# Fitting a nanobody to a DUF4279 domain

Covering an aromatic side chain removes it from water, which usually helps two proteins associate. Covering a charge is costly unless the partner replaces the lost water with a polar group. The site studied here, on a DUF4279 domain-containing protein from Comamonas, mixes both kinds of residue along its strands, so a binder must solve both problems together.

All structures and binding outcomes here are predictions, not measurements.

Target sequence: MQFDDDYPSCLETYATLRIFSEKLSAAEIAVALGLSATESFSRGDFFGSKGRIRRHSGWLLSTQGLVTSRDGRRHLAWLLDRLRNKAEGLESLRKSGADLDISCYYLSVGQGGPIMSSEQMLELGQLGLDVWWDVYFDSDI

Starting nanobody (VHH): EVQLVESGGGVVQPGGSLRLSCVASRIVFEFSPFAWYRQTPGNQRDWLATIPSNGRTFYADSVKGRFTVSRDNAKNTVYLQMNSLRPEDTALYYCRDLRGGYWGQGTLVTVSS

Numbering runs sequentially along each chain, not by an antibody convention. Each round applies several swaps to the binder in the best design so far, so no outcome isolates one swap.

## The aromatic face and its charged neighbors

Round 1 makes T50L and R99M. In CDR2, T50 rests against target Y136. In CDR3, R99 forms a salt bridge with target D101 and lies against target W132 and R18, despite sharing the latter's charge. The calculation strongly disfavors the pair and gives no reliable binding geometry. Methionine keeps much of arginine's length but cannot form the salt bridge, which is one plausible cost.

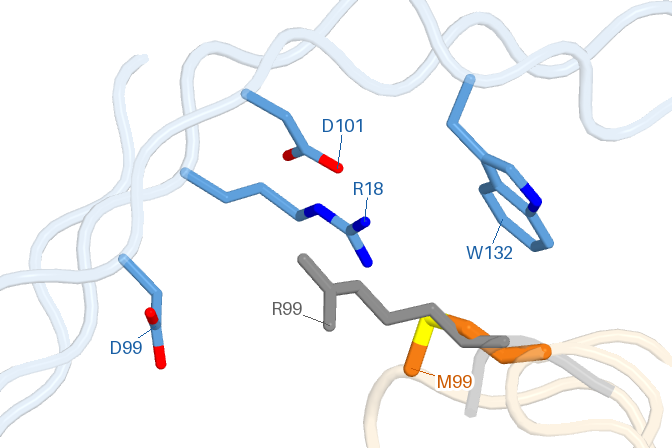
R99M near target R18, D101 and W132, with the old side chain gray, the new one orange and target residues blue. In every panel, a dashed line is a polar contact in that particular model; the text follows the consensus of the predictions, so the two can differ.

Round 2 combines R26H, T50I and S53L. In CDR1, R26 sits near the like-charged target R55, while T50 meets target Y136 and S53 grazes target Y14. This variant is disfavored, and its placement is uncertain. Any relief from charge repulsion is apparently outweighed, perhaps by larger, greasier residues in CDR2.

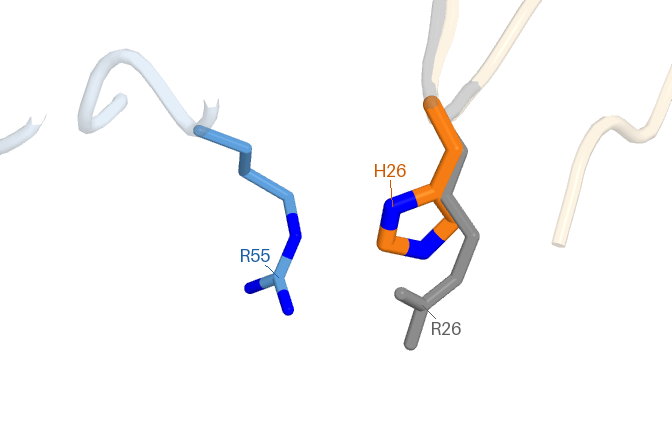
R26H beside target R55, with the variant overlaid on the earlier pose.

Round 3 brings P33D, F58L and R99F. P33 in CDR1 leans on target W132, F58 in CDR2 covers target L107 and Y136, and R99 pairs with target D101. The set is heavily disfavored, with no dependable pose. Besides removing an aromatic ring at 58 and a charge at 99, it may push an aspartate toward the acidic target D134.

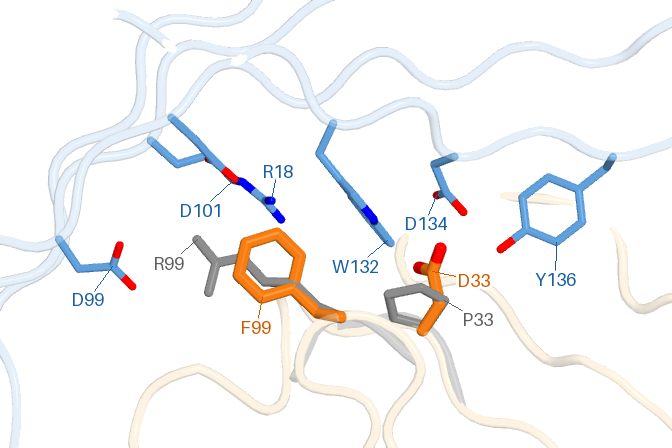
R99F and P33D overlaid on the earlier pose, near target D101, W132 and D134.

In round 4 the swaps are R56S, F58L and L98F. R56 makes a salt bridge with target E12, F58 lies on target L107 and Y136, and L98 only brushes target W132. The calculation strongly disfavors the result and cannot place it with confidence. Serine is short and neutral, so losing the ion pair probably contributes.

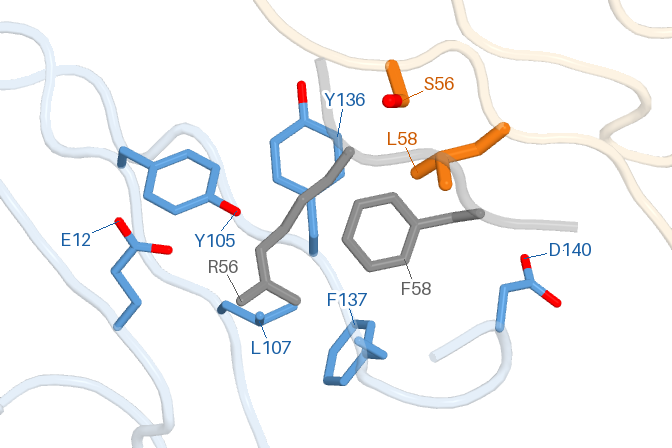
F58L and R56S near target E12, L107 and Y136.

Round 5 pairs P33L with R99L, changing two residues that touch target W132. The variant is disfavored by a wide margin, and no clear pose emerges. Leucine might seem a natural partner for tryptophan, but it may crowd position 33, and at 99 it offers nothing to target D101.

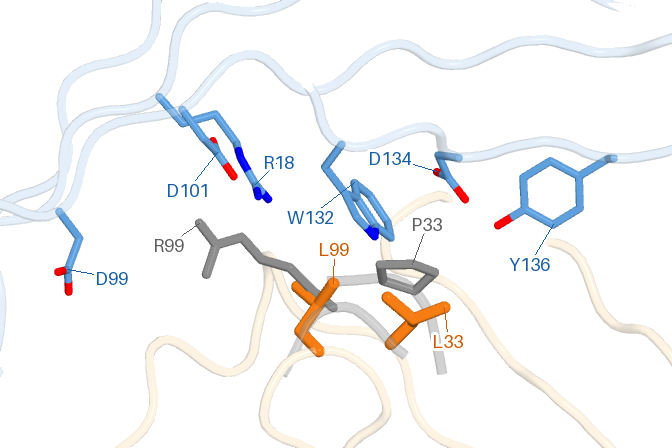
R99L and P33L around target R18, D101 and W132.

## CDR1 and CDR2 along the strands

Round 6 makes V28I, F31N and S53D. V28 contacts target F20 and H56, and S53 grazes target Y14. F31 spreads over target F20, E39, F41 and L60, with a backbone hydrogen bond to target R18. The calculation favors this combination, which becomes the best design so far.

I28 keeps the same partners, and D53 makes no lasting contact. N31 retains the backbone bond, adds another hydrogen bond to target R18 and lies against it. Elsewhere, binder E30 gains contact with target F41, and binder N54 loses its hydrogen bond to target Y105. A small amide may suit the arginine's surroundings better than a phenyl ring, though the companion swaps could also matter.

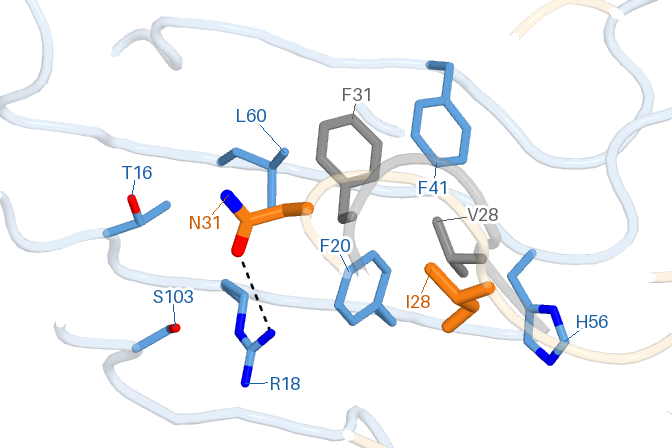
F31N and V28I near target R18, F20, F41 and H56.

Round 7 tries E30Y, N31Q and F58V. E30 touches target F41 and pairs with target R54, N31 bonds to target R18, and F58 covers target L107 and Y136. These swaps are strongly disfavored, leaving the pose unresolved. Tyrosine gives up a salt bridge and valine covers less surface than phenylalanine, so glutamine's extra length need not be the cause.

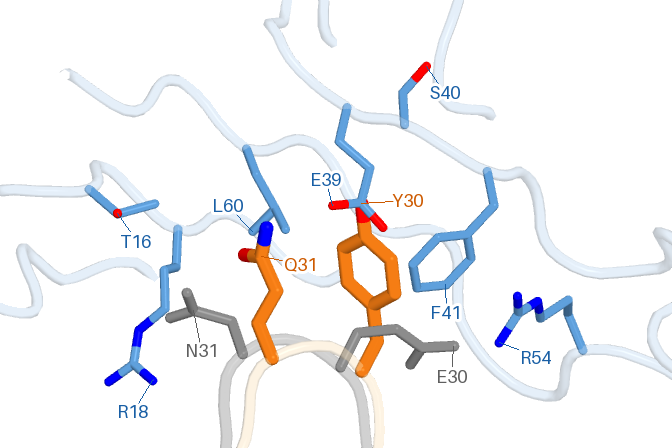
E30Y and N31Q overlaid on the earlier pose, near target R18, F41 and R54.

Round 8 replaces two prolines through P33L and P52N. They rest on target W132 and Y136, respectively. The calculation disfavors the variant sharply and finds no trustworthy arrangement. Leucine may again be too bulky at 33, while asparagine at 52 would give up a compact, rigid surface against the tyrosine.

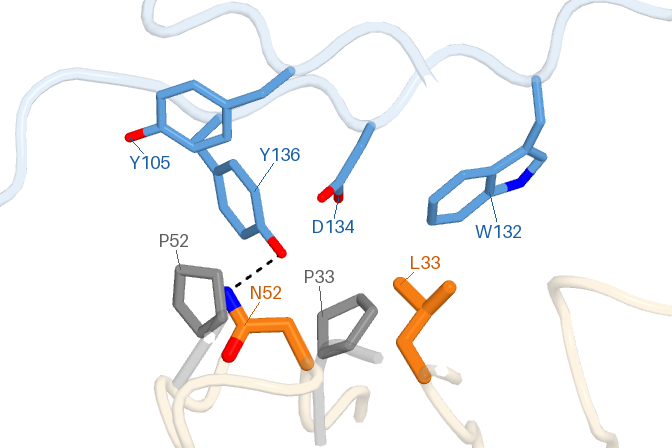
P33L and P52N beside target W132, D134 and Y136.

Round 9 makes the conservative swaps I28L, F58L and R99K. I28 meets target F20 and H56, F58 meets target L107 and Y136, and R99 in this design lies against target R18. Together they are strongly disfavored, without a credible pose. Keeping hydrophobicity and charge is not sufficient here, which suggests that branching, ring shape or arginine's flat end group matters.

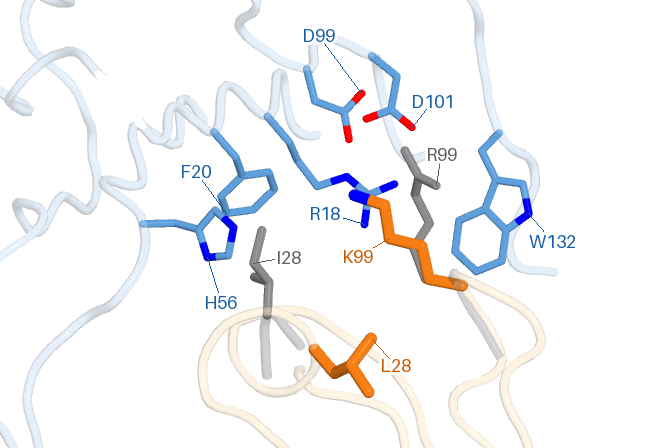
R99K and I28L overlaid on the earlier pose, near target R18, F20, H56 and D101.

Round 10 introduces I28E and N54F. I28 sits against target F20 and H56, while N54 hydrogen-bonds to target Y14 and touches target Y105. The pair is heavily disfavored, and its orientation is uncertain. Both swaps plausibly mismatch their surroundings, placing a charge against a phenyl ring and removing a polar partner from a tyrosine.

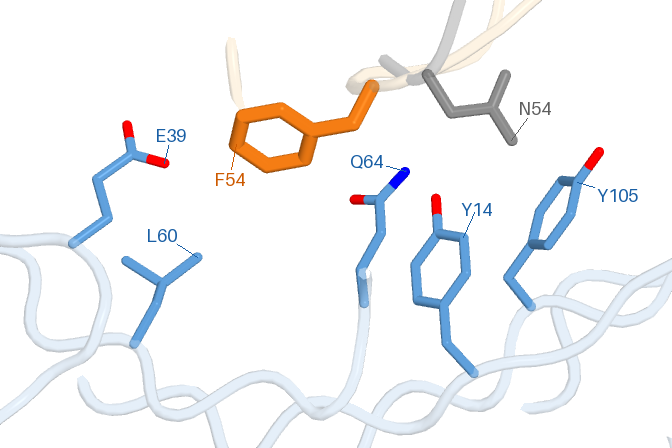
N54F near target Y14, Q64 and Y105.

## The surroundings of target Y136

Round 11 makes T50I and F58Y. Both original residues contact target Y136, and F58 also reaches target L107. The calculation strongly disfavors these modest changes and settles on no firm pose. There may be little spare room here for either a larger aliphatic group or an added hydroxyl.

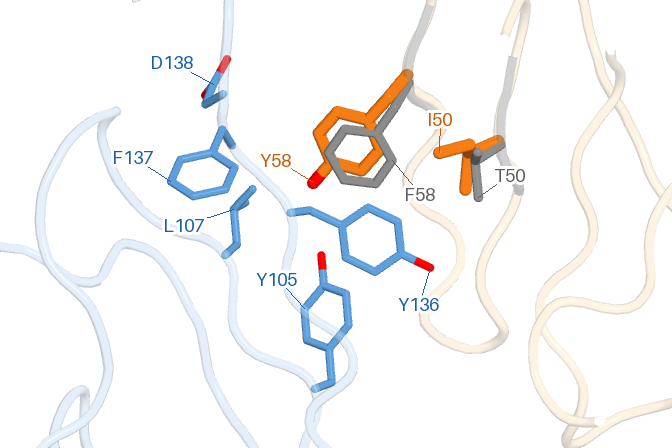
F58Y and T50I overlaid on the earlier pose, beside target L107 and Y136.

Round 12 changes the same region with P52K and F58W. P52 rests on target Y136, and F58 spans target Y136 and L107. The variant is disfavored, although its contacts can be read. K52 touches target Y105 and Y136 and forms a salt bridge with target D134, while W58 keeps Y136 but loses L107.

Binder N54 loses its hydrogen bond to target Y14, E30 leaves target F41, and N31 shifts its packing from target R18 to F20. The new ion pair apparently cannot pay for the disturbed fit.

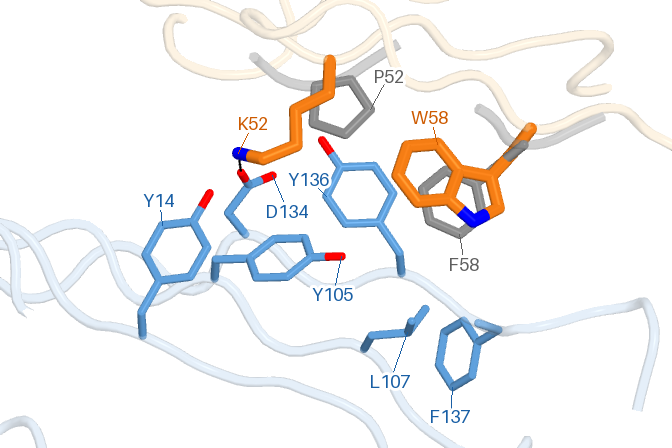
P52K and F58W among target Y105, L107, D134 and Y136.

Round 13 combines P33L, R56Y and F58R. P33 touches target W132, R56 pairs with target E12, and both R56 and F58 lie against target L107. The calculation disfavors this by a large margin, with no convincing pose. Moving the arginine from 56 to 58 probably abandons the glutamate and puts charge on a nonpolar patch.

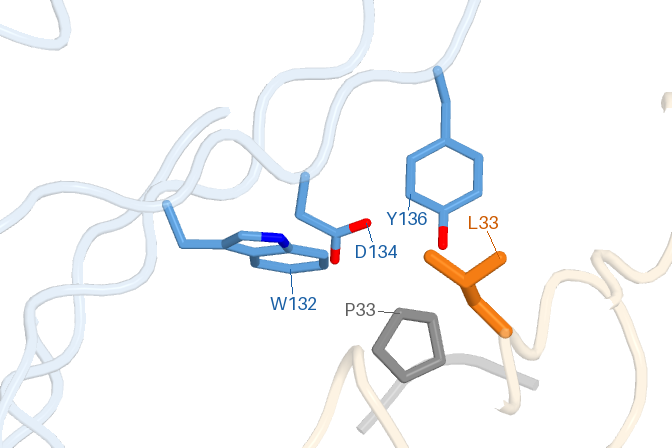
P33L near target W132, D134 and Y136.

## The CDR1 and CDR3 contacts

Round 14 makes E30D, P33S and G101S. E30 contacts target F41 and R54, P33 leans on target W132, and binder G101 has no regular partner. This set is favored by the calculation and becomes the best design so far.

D30 keeps both partners, though it approaches the like-charged target E39. S33 hydrogen-bonds to target D134 and Y136, while S101 remains without steady contact. Binder L98 now rests on target W132, and N31 loses its extra hydrogen bond to target R18. A small neutral hydroxyl plausibly fits at 33 where leucine would crowd and aspartate would repel.

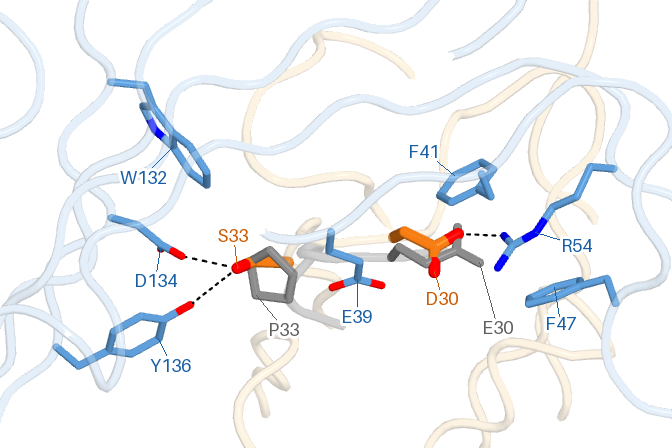
E30D and P33S near target F41, R54, D134 and Y136.

Round 15 tries D30Y, N31K and R56L. D30 and R56 form salt bridges with target R54 and E12, respectively, and N31 lies against target R18 and L60. The calculation strongly disfavors the trio and cannot position it reliably. Removing both ion pairs while placing lysine beside an arginine is a likely explanation.

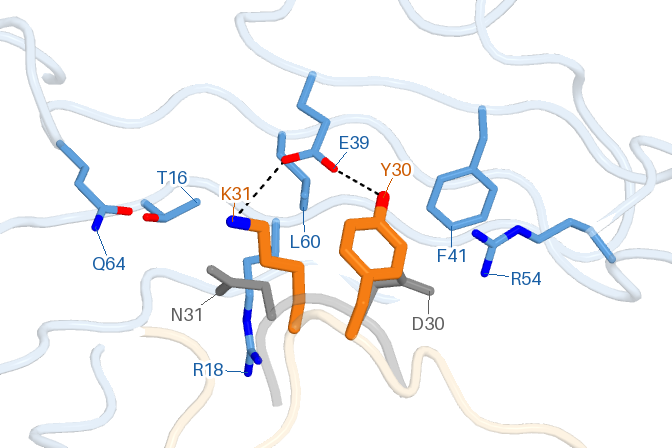
D30Y and N31K near target R18, F41, R54 and L60.

Round 16 applies N54D, F58K and R99G. N54 bonds to target Y14, F58 covers target L107 and Y136, and R99 meets target D101 and W132. The design is heavily disfavored, its pose indeterminate. Glycine removes the side chain at 99 entirely, and the new charges at 54 and 58 may lack partners.

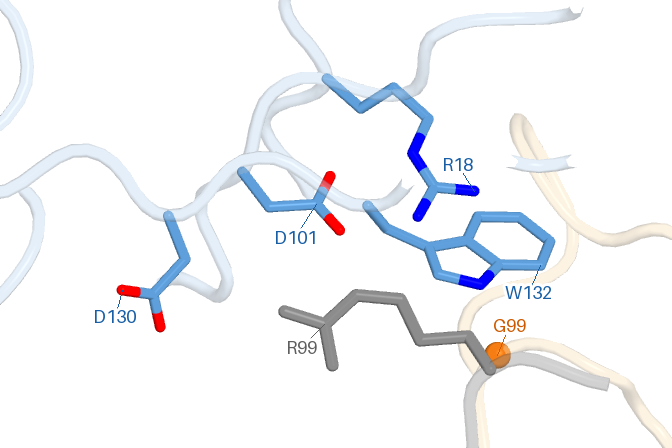
R99G overlaid on the earlier pose, near target R18, D101 and W132.

Round 17 makes I28V and S32A. I28 contacts target F20 and H56, and S32 just reaches target R18. The calculation favors the pair, making this the best design so far.

The restored V28 keeps its partners and adds target F41, while A32 has no persistent contact. Binder N31 gains contact with target F20, and D30 no longer sits close to target E39. Slightly smaller side chains may let CDR1 settle more comfortably. Since round 6 was favored with the opposite swap at 28, the preference could depend on neighboring residues.

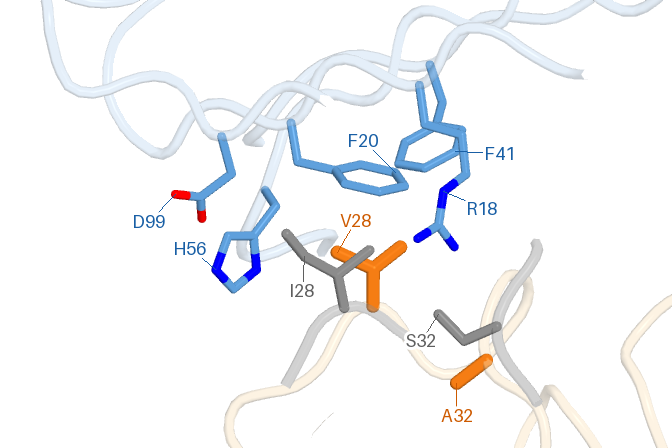
I28V and S32A near target R18, F20, F41 and H56.

Round 18 combines T50W, F58M and R99V. T50 and F58 lie against target Y136, and R99 engages target D101 and W132. The calculation strongly disfavors the variant and yields no secure pose. Tryptophan probably crowds position 50, and valine cannot replace the salt bridge.

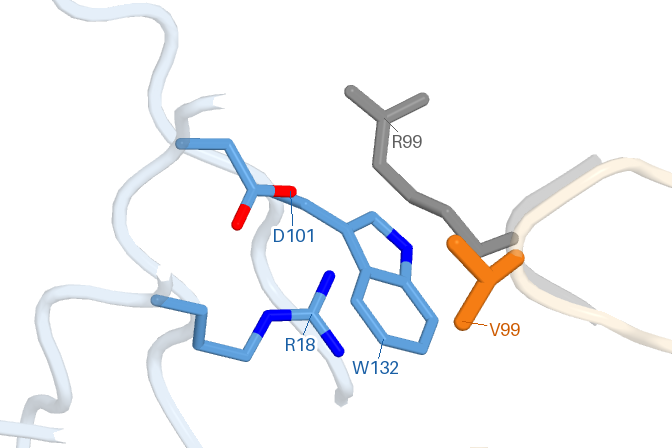
R99V overlaid on the earlier pose, beside target R18, D101 and W132.

## The assembled interface

The best design overall comes from round 17. It carries E30D, F31N, S32A, P33S, S53D and G101S, with position 28 back at valine. The calculation strongly favors it over the start, although its predicted interface is only moderately confident.

Final sequence: EVQLVESGGGVVQPGGSLRLSCVASRIVFDNASFAWYRQTPGNQRDWLATIPDNGRTFYADSVKGRFTVSRDNAKNTVYLQMNSLRPEDTALYYCRDLRGSYWGQGTLVTVSS

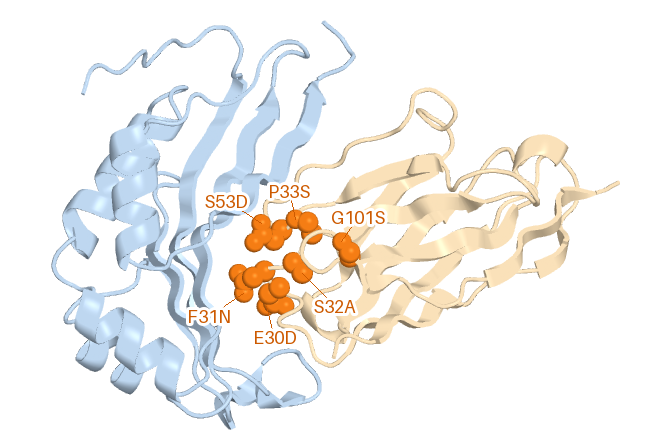
The final complex, with the target pale blue, the binder pale orange and side chains that differ from the start shown as orange spheres.

## What this target wants

In CDR1, the predictions favor compact side chains. Binder position 28 suits a beta-branched hydrophobe against target F20 and H56, and position 30 an acid for target R54. Asparagine at 31 keeps a backbone bond to target R18, and serine at 33 offers a hydroxyl to target D134.

In CDR2, they favor keeping T50, P52 and F58 around target Y136, with F58 also covering target L107. Binder N54 supplies a hydrogen bond to target Y14, and R56 a positive charge for target E12. In CDR3, L98 and R99 cover target W132 while the arginine pairs with target D101. The framework adds hydrogen bonds from K64 to target S139 and from the A74 backbone to target R52, neither of which was varied.

The predictions argue against enlarging position 50, placing leucine or an acid at 33, removing the charges at 30 and 56, or replacing F58 or R99, even with close relatives. Because the swaps always come in groups, these are inferences about individual positions. The overall pattern favors small residues that fit closely around the aromatic rings, with polar partners for the charges between them.